Mutating a helical minibinder against a DUF4440 protein

The surface that the binder covers is mostly beta sheet, with hydrophobic side chains set among polar ones and loops along its edge. It belongs to a DUF4440 domain-containing protein from Burkholderiaceae, and a 63-residue minibinder lays two helices across it.

Target sequence: MQEDFQQAVEAIERVRCEATLGDDWTTLAQIFSNELAFVHSTGYVHDKIGYLDFLRTRVKTLRISRPASPTCKIMRGGVLVFGPIDQQMERRADAGIVNVSGWTTQLWTRNDNAWKLIHQQSTRRSE

Starting binder sequence: MKLDRSKLTPTERLILRAAEQNYRQAEENMRRIGGGNWSARQFKAFFQSRRFLRMIEEWLLSR

Structure prediction before any mutation:
């Protein structure tokens, strides 16, 4: 029961990461809920359209890794997923490299056998 | 009813602190932008972050 949700959530998060790396905007748009809130570690907040525009026009993601299996908990509203993430991104405007080591907290919902990301936020992770 | 932080596991404490930190950063950014310059989408996303913090708190109280 708990393990069934864990495997499913890990699989869809892997799809999200692969789609981000591959500039697969169609897959991302299918995964993202229309109610998505994406809160960056700086405190900037995007909705679905804004975050897709950000990925398309502002940064290119070069690497994403999850150094540990996430903690997954069933809660009212969906499945909470918390864990470490390492990302490297390139700013599209000037090719500057940004490295982020962070914690992500996600909320995934399952509607009609489709997983949707409805919330993601990042905070900095001390080494 | 209020959270007793001493009863949280280390991971639960990290989850709560991350949500609190993120909300405070979002609140500060909204304040820095100024009230007259906020878009409807920025307001919606900001209030979603506050709602998410409350969802985390409710989950921790009910587990």
């Amino acid at each position: 029961m708990q393990e069934d949700f864990q495997q499913a959530v890990e699989a869809i998060e892997r799809v999200r990461c692969e789609a981000t790396l591959g500039d697969d905007w169609t897959t991302l748009a299918q995964i993202f809920s229309n109610e998505l809130a994406f809160v960056h570690s700086t405190g900037y907040v995007h909705d679905k359209i804004g975050y897709l525009d950000f990925l398309r026009t502002r940064v290119k993601t070069l690497r994403i890794s999850r150094p540990a299996s996430p903690t997954c908990k069933i809660m009212r509203g969906g499945v909470l997923v918390f864990g470490p993430i390492d990302q490297q991104m390139e700013r599209r405007a000037d090719a500057g490299i940004v490295n982020v080591s962070g914690w992500t907290t996600q909320l995934w919902t399952r509607n009609d056998n489709a997983w949707k990301l409805i919330h993601q936020q990042s905070t900095r992770r001390s080494e | 009813m209020k959270l007793d932080r001493s009863k949280l596991t280390p991971t639960e404490r990290l989850i709560l602190r991350a949500a609190e930190q993120n909300y405070r950063q979002a609140e500060e950014n909204m304040r820095r932008i100024g009230g007259g310059n906020w878009s409807a989408r920025q307001f919606k996303a900001f209030f979603q972050s506050r709602r998410f913090l409350r969802m985390i708190e409710e989950w921790l109280l009910s587990r």

The binder's first helix runs over target Thr71, Phe82, Trp103 and Thr123 toward the loop around Thr42. Its second helix passes from target Glu35 and Asp47 across His119 to Met75 and Leu80. Each round mutates the template, meaning the best binder so far, and is compared with it. All structures and outcomes here are model predictions, and none has been checked by experiment.

Round 1 tries Trp59Phe, and the prediction is essentially unchanged. In the second helix, the tryptophan lies against target Lys73, Met75 and Leu80. The smaller phenylalanine keeps the first two and loses Leu80, so either aromatic ring appears adequate. The template keeps Trp59.

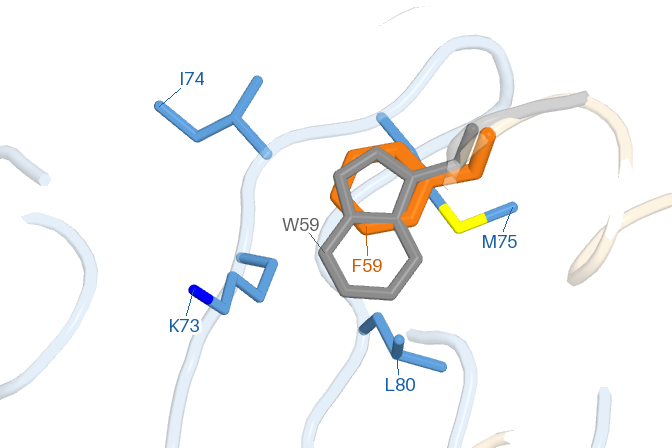
Trp59Phe beside target Lys73, Met75 and Leu80, with the old side chain gray, the new one orange and target residues blue. The close-ups each come from a single predicted structure, whose polar contacts are dashed; some don't hold up in repeat predictions, and the text doesn't count them.

Round 2 makes Gln25Ala, and the predicted effect is positive. The glutamine, in the first helix, rests on target Thr42, whereas alanine only grazes the Ser41 to Gly43 stretch. Alanine favors helices and has no flexible side chain to immobilize, which may outweigh the reduced contact. Ala25 enters the template.

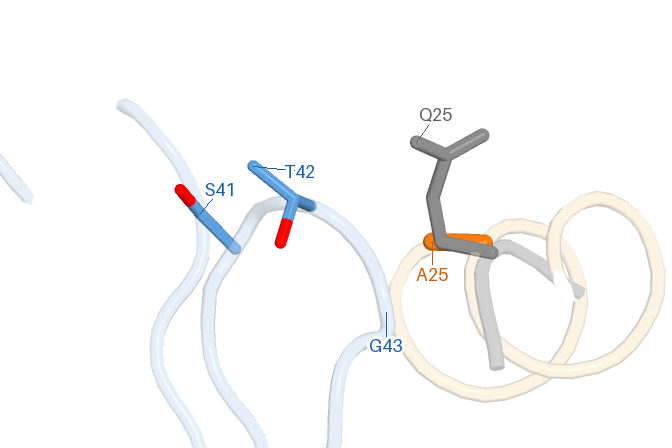
Gln25Ala near target Ser41, Thr42 and Gly43.

In round 3, Ile15Trp gives a large predicted loss. The isoleucine sits on target Leu80 and Phe82. Tryptophan keeps both, reaches Thr71, Lys73 and Thr105, and hydrogen bonds to Thr105. However, binder Ile56 and Trp59 both lose Leu80, suggesting that the big ring crowds the second helix off a shared patch. Extra contacts at one position can come at a cost elsewhere.

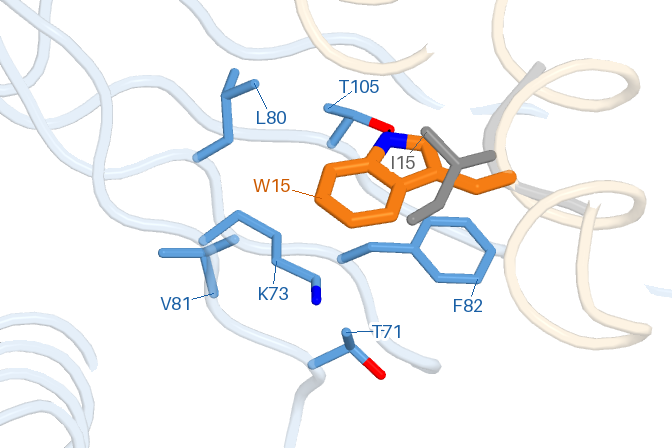
Ile15Trp among target Thr71, Lys73, Leu80, Phe82 and Thr105.

Round 4 combines Leu14Tyr+Gln48Ile+Phe52Tyr, a much poorer predicted binder. In the template, Leu14 covers target Phe82 and Trp103, Gln48 meets Ala37, and Phe52 lies on the sheet around Thr105, His119 and Gln121. The variant cannot be placed reliably. Burying a new hydroxyl at 52 could be costly, but the three mutations cannot be separated.

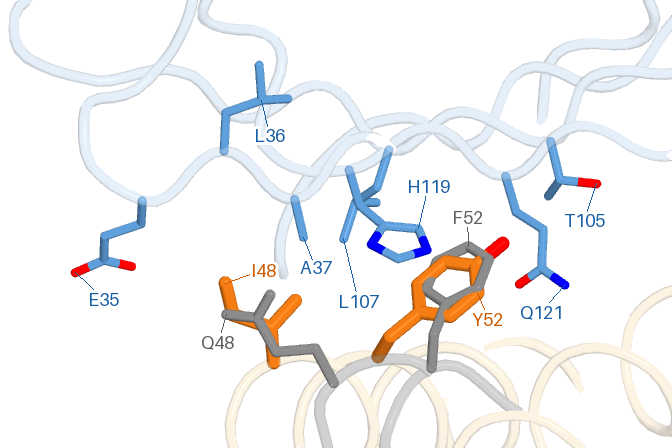
Phe52Tyr and Gln48Ile with target Ala37, Thr105, Leu107, His119 and Gln121.

Leu14Ile, in round 5, comes out behind in the prediction. Isoleucine touches the same target residues, Phe82 and Trp103, but binder Thr11 loses Thr71. Isoleucine branches closer to the backbone than leucine does, which may shift how this end of the helix sits.

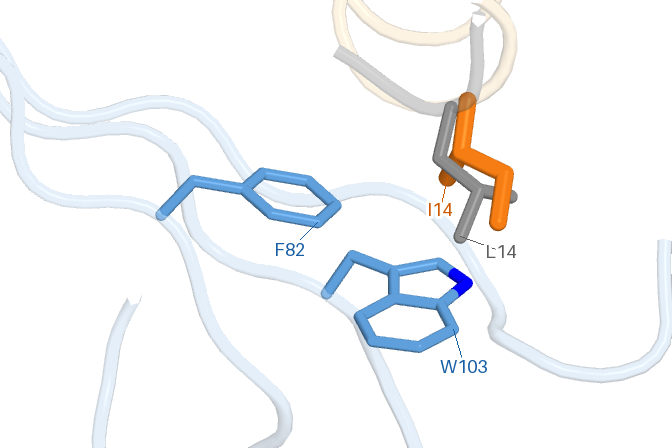
Leu14Ile against target Phe82 and Trp103.

Round 6 introduces Asn22Tyr+Ala25Asn+Ala26His, and the predicted effect is strongly negative. Binder Asn22 normally contacts target Val39 and Gln121 and hydrogen bonds to the Ser122 backbone, while the two alanines skim the region around Gly43. No dependable binding mode emerges for the variant. Enlarging all three residues plausibly overfills a close approach.

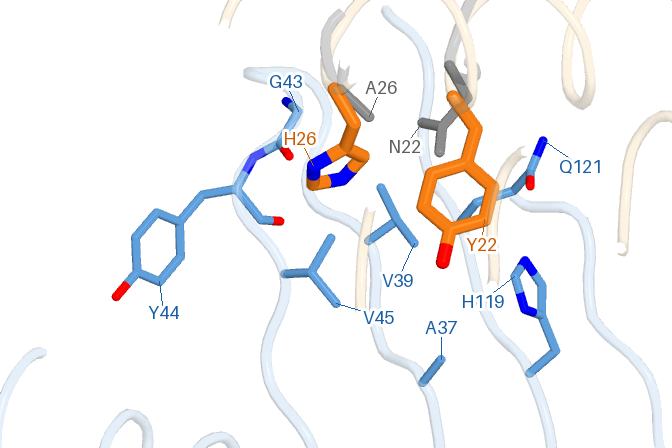
Asn22Tyr and Ala26His, overlaid on the template's pose, near target Val39, Gly43, Tyr44 and Gln121.

Round 7 pairs Thr11Ile+Ser49Asn for a predicted gain. Isoleucine retains threonine's contact with target Thr71 and adds Phe82, a natural partner for a hydrophobic side chain. In the second helix, the serine only brushes target Val39, while asparagine hydrogen bonds to the Gly43 backbone. Nearby contacts rearrange too, with binder Ala18 gaining Phe82 and Gln48 easing away from Ala37. Either mutation could be responsible, and both are carried forward.

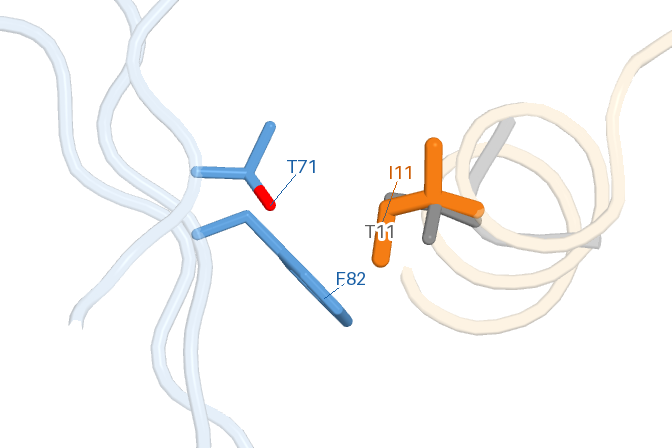
Thr11Ile beside target Thr71 and Phe82.

With Arg17Glu+Tyr23Phe in round 8, the prediction stays about level. Neither first-helix position has a lasting contact with the target before or after, which probably explains why even a charge reversal is tolerated. The template stays as it is.

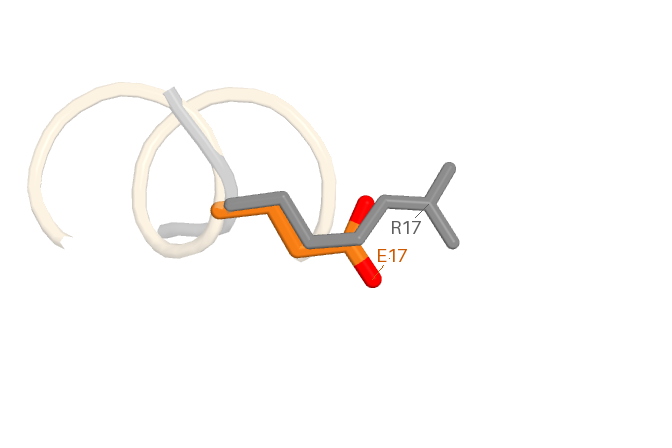
Arg17Glu, with no target residue close enough to draw.

Round 9 tests Gln48Phe, which is inferior by the score. The glutamine lies only lightly against target Ala37 and Val45, while the ring settles on Ala37, Ile118 and His119. Binder Arg41 also gains a salt bridge to target Asp47. In the first helix, though, Ala18 loses Phe82, and Gln21 and Asn22 each lose a hydrogen bond to the target backbone. Bulk under one helix may unsettle the other.

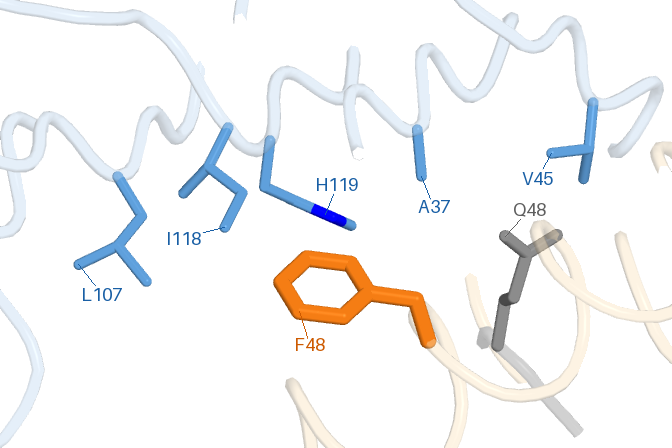
Gln48Phe with target Ala37, Val45, Ile118 and His119.

Round 10 brings Ile15Val+Gln48Trp, a poorer predicted binder. Valine, one carbon shorter than isoleucine, holds target Phe82 but no longer reaches Leu80. Tryptophan contacts target Ala37 and His119 and hydrogen bonds to the latter, while binder Met55 loses Leu107. The result agrees with a dislike of aromatic bulk at 48, although the shortened residue 15 could equally be responsible.

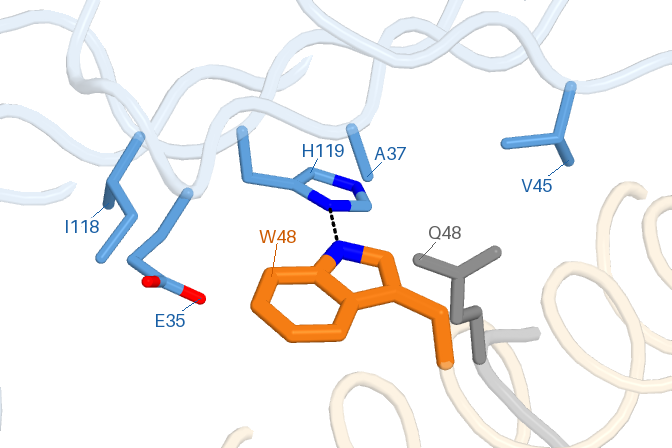
Gln48Trp near target Glu35, Ala37, Ile118 and His119.

In round 11, Ala18His+Phe52Gln falls far behind in the prediction. Binder Ala18 fits against target Phe82 and Thr123, and Phe52 covers Thr105, His119 and Gln121. The variant has no trustworthy placement. Histidine may be too large for the first site and glutamine too polar for the second.

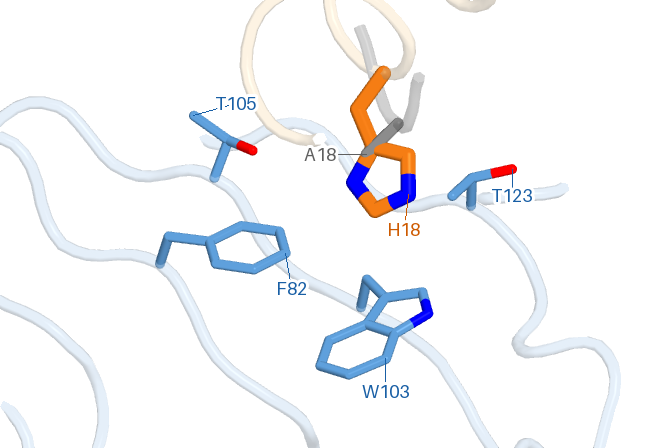
Ala18His with target Phe82, Trp103, Thr105 and Thr123.

Round 12, Asn22Arg+Asn29Ser+Phe52Leu, produces a large predicted loss. In this template, Asn22 hydrogen bonds to target Thr123 and the backbones of His40 and Ser122, and Asn29 bonds to the Thr42 backbone. The model cannot settle on a complex for the variant. A long arginine and a short serine are unlikely to reproduce those bonds, and leucine lacks the flat face that Phe52 presents to the sheet.

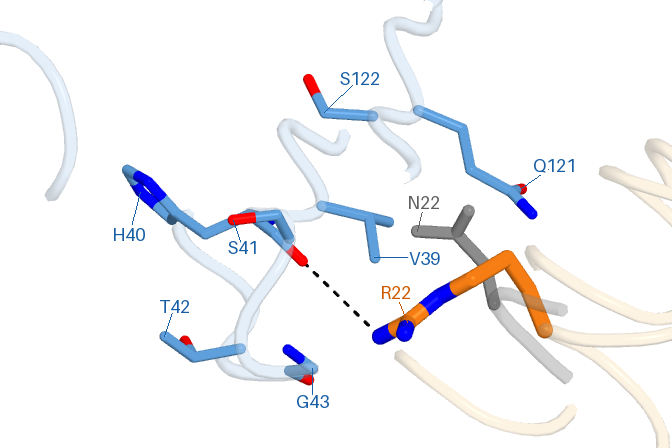
Asn22Arg among target Val39, His40, Gln121 and Ser122.

For Ile15Gln+Ile56Leu in round 13, the predicted effect is strongly negative. The two isoleucines meet target Leu80 from opposite helices, with Ile15 also on Phe82. The variant's position is too uncertain to read contacts from. A polar amide on this greasy patch is the likelier culprit, though leucine is not tested alone.

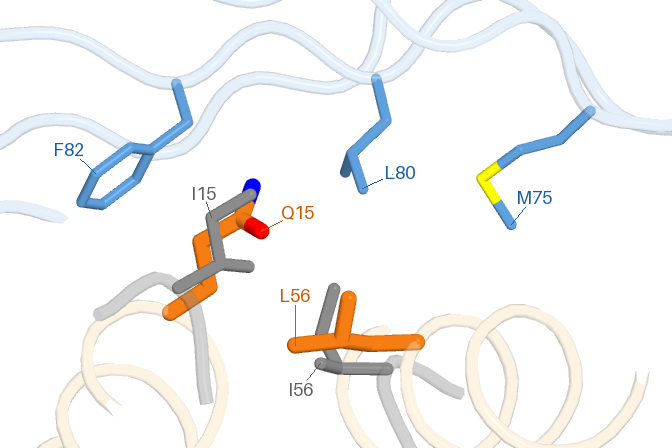
Ile15Gln and Ile56Leu around target Met75, Leu80 and Phe82.

Round 14 makes Ala19Leu+Arg41Met, which is far inferior by the score. Binder Ala19 scarcely reaches target Gln121, whereas leucine presses on Thr105. At the start of the second helix, arginine's contact with target Tyr44 gives way to methionine's with Asp47, an acid with which it cannot form a salt bridge. Binder Gln21 and Asn29 lose hydrogen bonds to the target backbone, so the leucine may be levering the first helix out of place despite some new packing elsewhere.

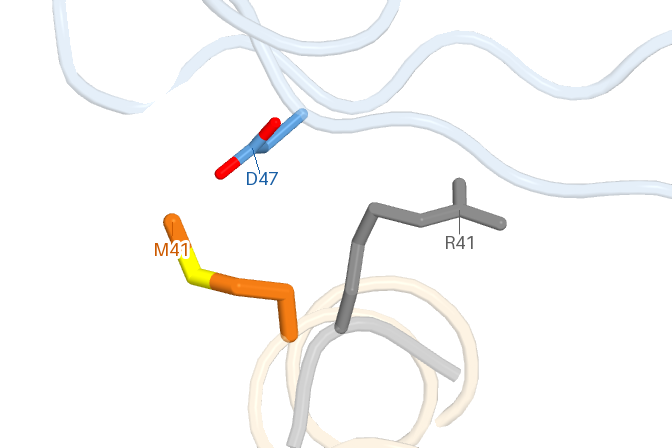
Arg41Met near target Asp47, with the template laid onto the new pose.

Phe52Arg+Ile56Pro, in round 15, is a much poorer predicted binder. The mutations remove the ring over target Thr105, His119 and Gln121 and the isoleucine on Leu80, and no credible complex results. Arginine brings charge to a packed site, and proline tends to break a helix, so either could suffice.

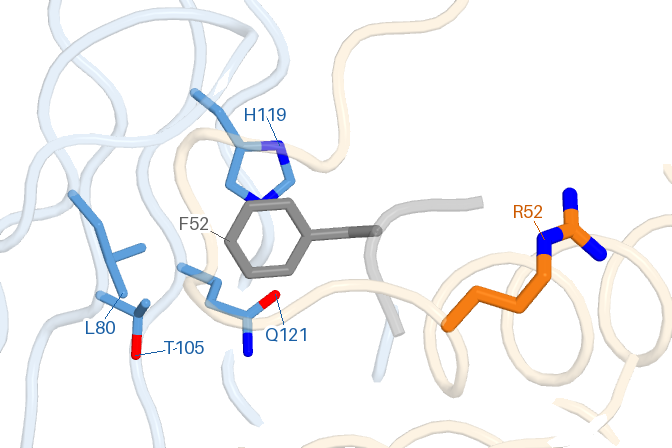
Phe52Arg, overlaid on the template's pose, with target Leu80, Thr105, His119 and Gln121.

Round 16 changes one residue, Ala18Glu, for a predicted loss. Alanine touches target Phe82 and Thr123. Glutamate gives up Phe82 and hydrogen bonds to Thr123, while binder Gln21 loses its contact with that threonine and Asn22 its hydrogen bond to it. As the histidine variant also hints, this site seems ill suited to a larger polar side chain.

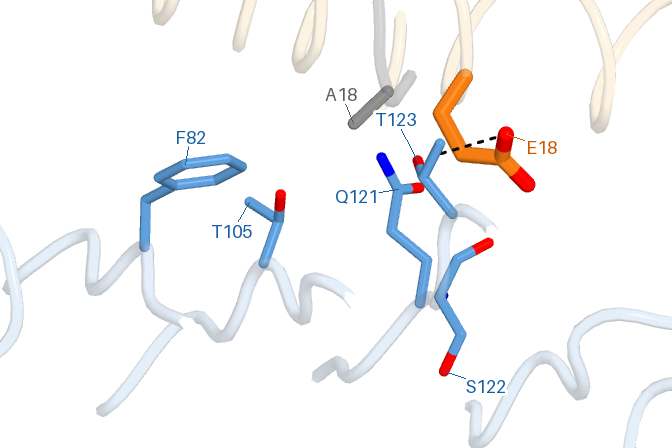
Ala18Glu beside target Phe82, Gln121 and Thr123.

Round 17 combines Pro10Lys+Phe47Glu+Met55Phe and comes out far ahead in the prediction. Binder positions 10 and 47 make no sustained target contact in either form. Phenylalanine at 55 meets target Met75 and Leu107, as methionine does, but its rigid ring may fill the space better. Binder Ala18 and Asn22 gain hydrogen bonds to target Gln121, while Gln21 and Asn22 lose some to the target backbone. Replacing a proline and an apparently exposed hydrophobic residue may also help the binder itself. The contacts do not explain the size of the gain, and all three mutations join the template.

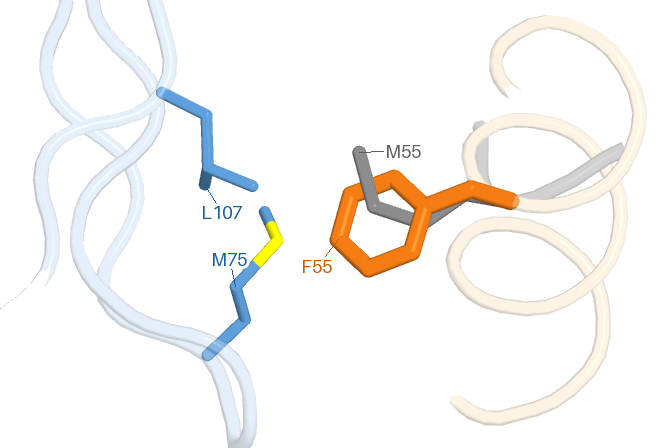
Met55Phe against target Met75 and Leu107.

In round 18, Asn22Leu+Ile33Met+Ile56Gln causes a large predicted loss. In the template, Asn22 touches target Val39 and hydrogen bonds to Gln121, Ile33 rests on Tyr44, and Ile56 on Leu80. The variant finds no convincing fit. Leucine cannot make the hydrogen bond, and glutamine is a polar partner for Leu80, so both are plausible causes.

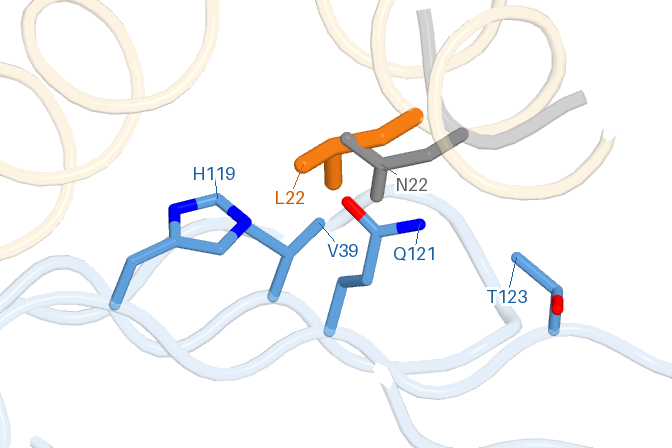
Asn22Leu, overlaid on the template's pose, near target Val39, His119, Gln121 and Thr123.

Round 19 tries Ile11Asp+Ala45Met, and the predicted effect is negative. Aspartate hydrogen bonds to target Thr71 but gives up isoleucine's contact with Phe82. Binder Ala45 sits against target Ala37 and Asp47, whereas the longer methionine lies on Tyr44 and Val45. The whole binder shifts, and Ala18 and Asn22 lose their hydrogen bonds to target Gln121 as others form to the target backbone. Lost hydrophobic cover and added bulk could each contribute.

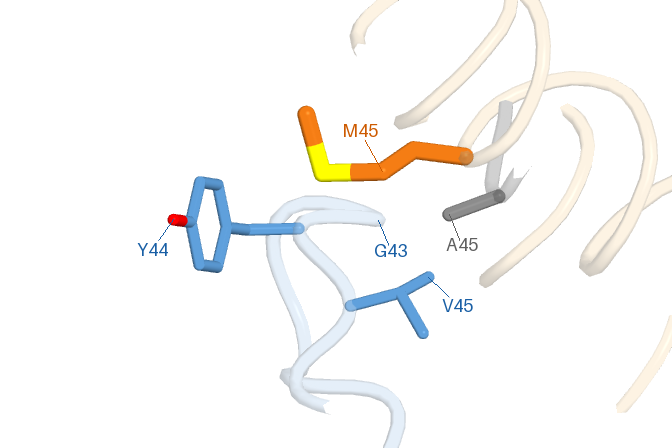
Ala45Met near target Gly43, Tyr44 and Val45, with the template laid onto the new pose.

The best design overall is the round 17 template, carrying Pro10Lys+Thr11Ile+Gln25Ala+Phe47Glu+Ser49Asn+Met55Phe. It is a far better predicted binder than the starting design, and its interface is modelled with confidence.

Final binder sequence: MKLDRSKLTKIERLILRAAEQNYRAAEENMRRIGGGNWSARQFKAFEQNRRFLRFIEEWLLSR

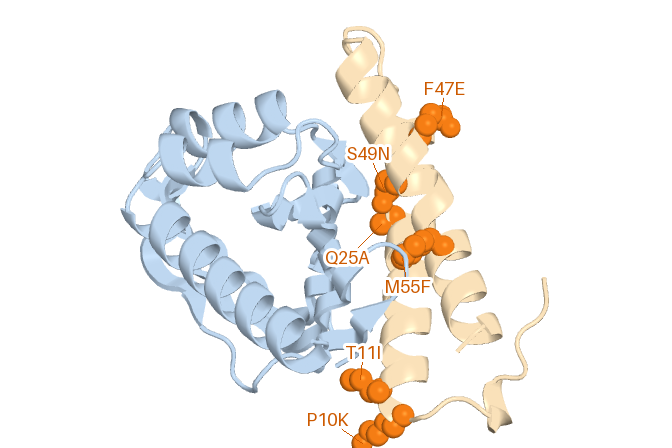
The final complex, with the target pale blue, the binder pale orange and side chains that differ from the start as orange spheres.

The predictions favor a binder that covers the target's hydrophobic sheet with closely fitted side chains. Binder Ile11, Leu14 and Ile15 gather around target Phe82, and Ile15 and Ile56 share Leu80. Phe55 covers target Met75 and Leu107, and tryptophan or phenylalanine serves at 59. Binder Phe52 lies over target Thr105, His119 and Gln121. Every variant replacing it fares badly, though always with other mutations present.

Where the helices approach the target closely, the predictions favor small residues, with alanine at binder positions 18 and 25 and probably at 19, 26 and 45. Modest polar side chains suit the rest: Asn22 beside target Gln121, with the same caveat as Phe52, Asn49 by Val39 and Val45, and Gln48 bonding to the backbones of Glu35 and Ile118. At the rim, binder Ile33 and Trp38 rest on target Tyr44, and Lys44 forms a salt bridge with Glu35.

The predictions argue against aromatic bulk at binder positions 15 and 48, isoleucine at 14, a large polar residue at 18 and, less directly, polar groups on the Leu80 and Phe82 patch. A new contact should be judged by what it displaces, because several variants gain one locally while loosening the helices elsewhere.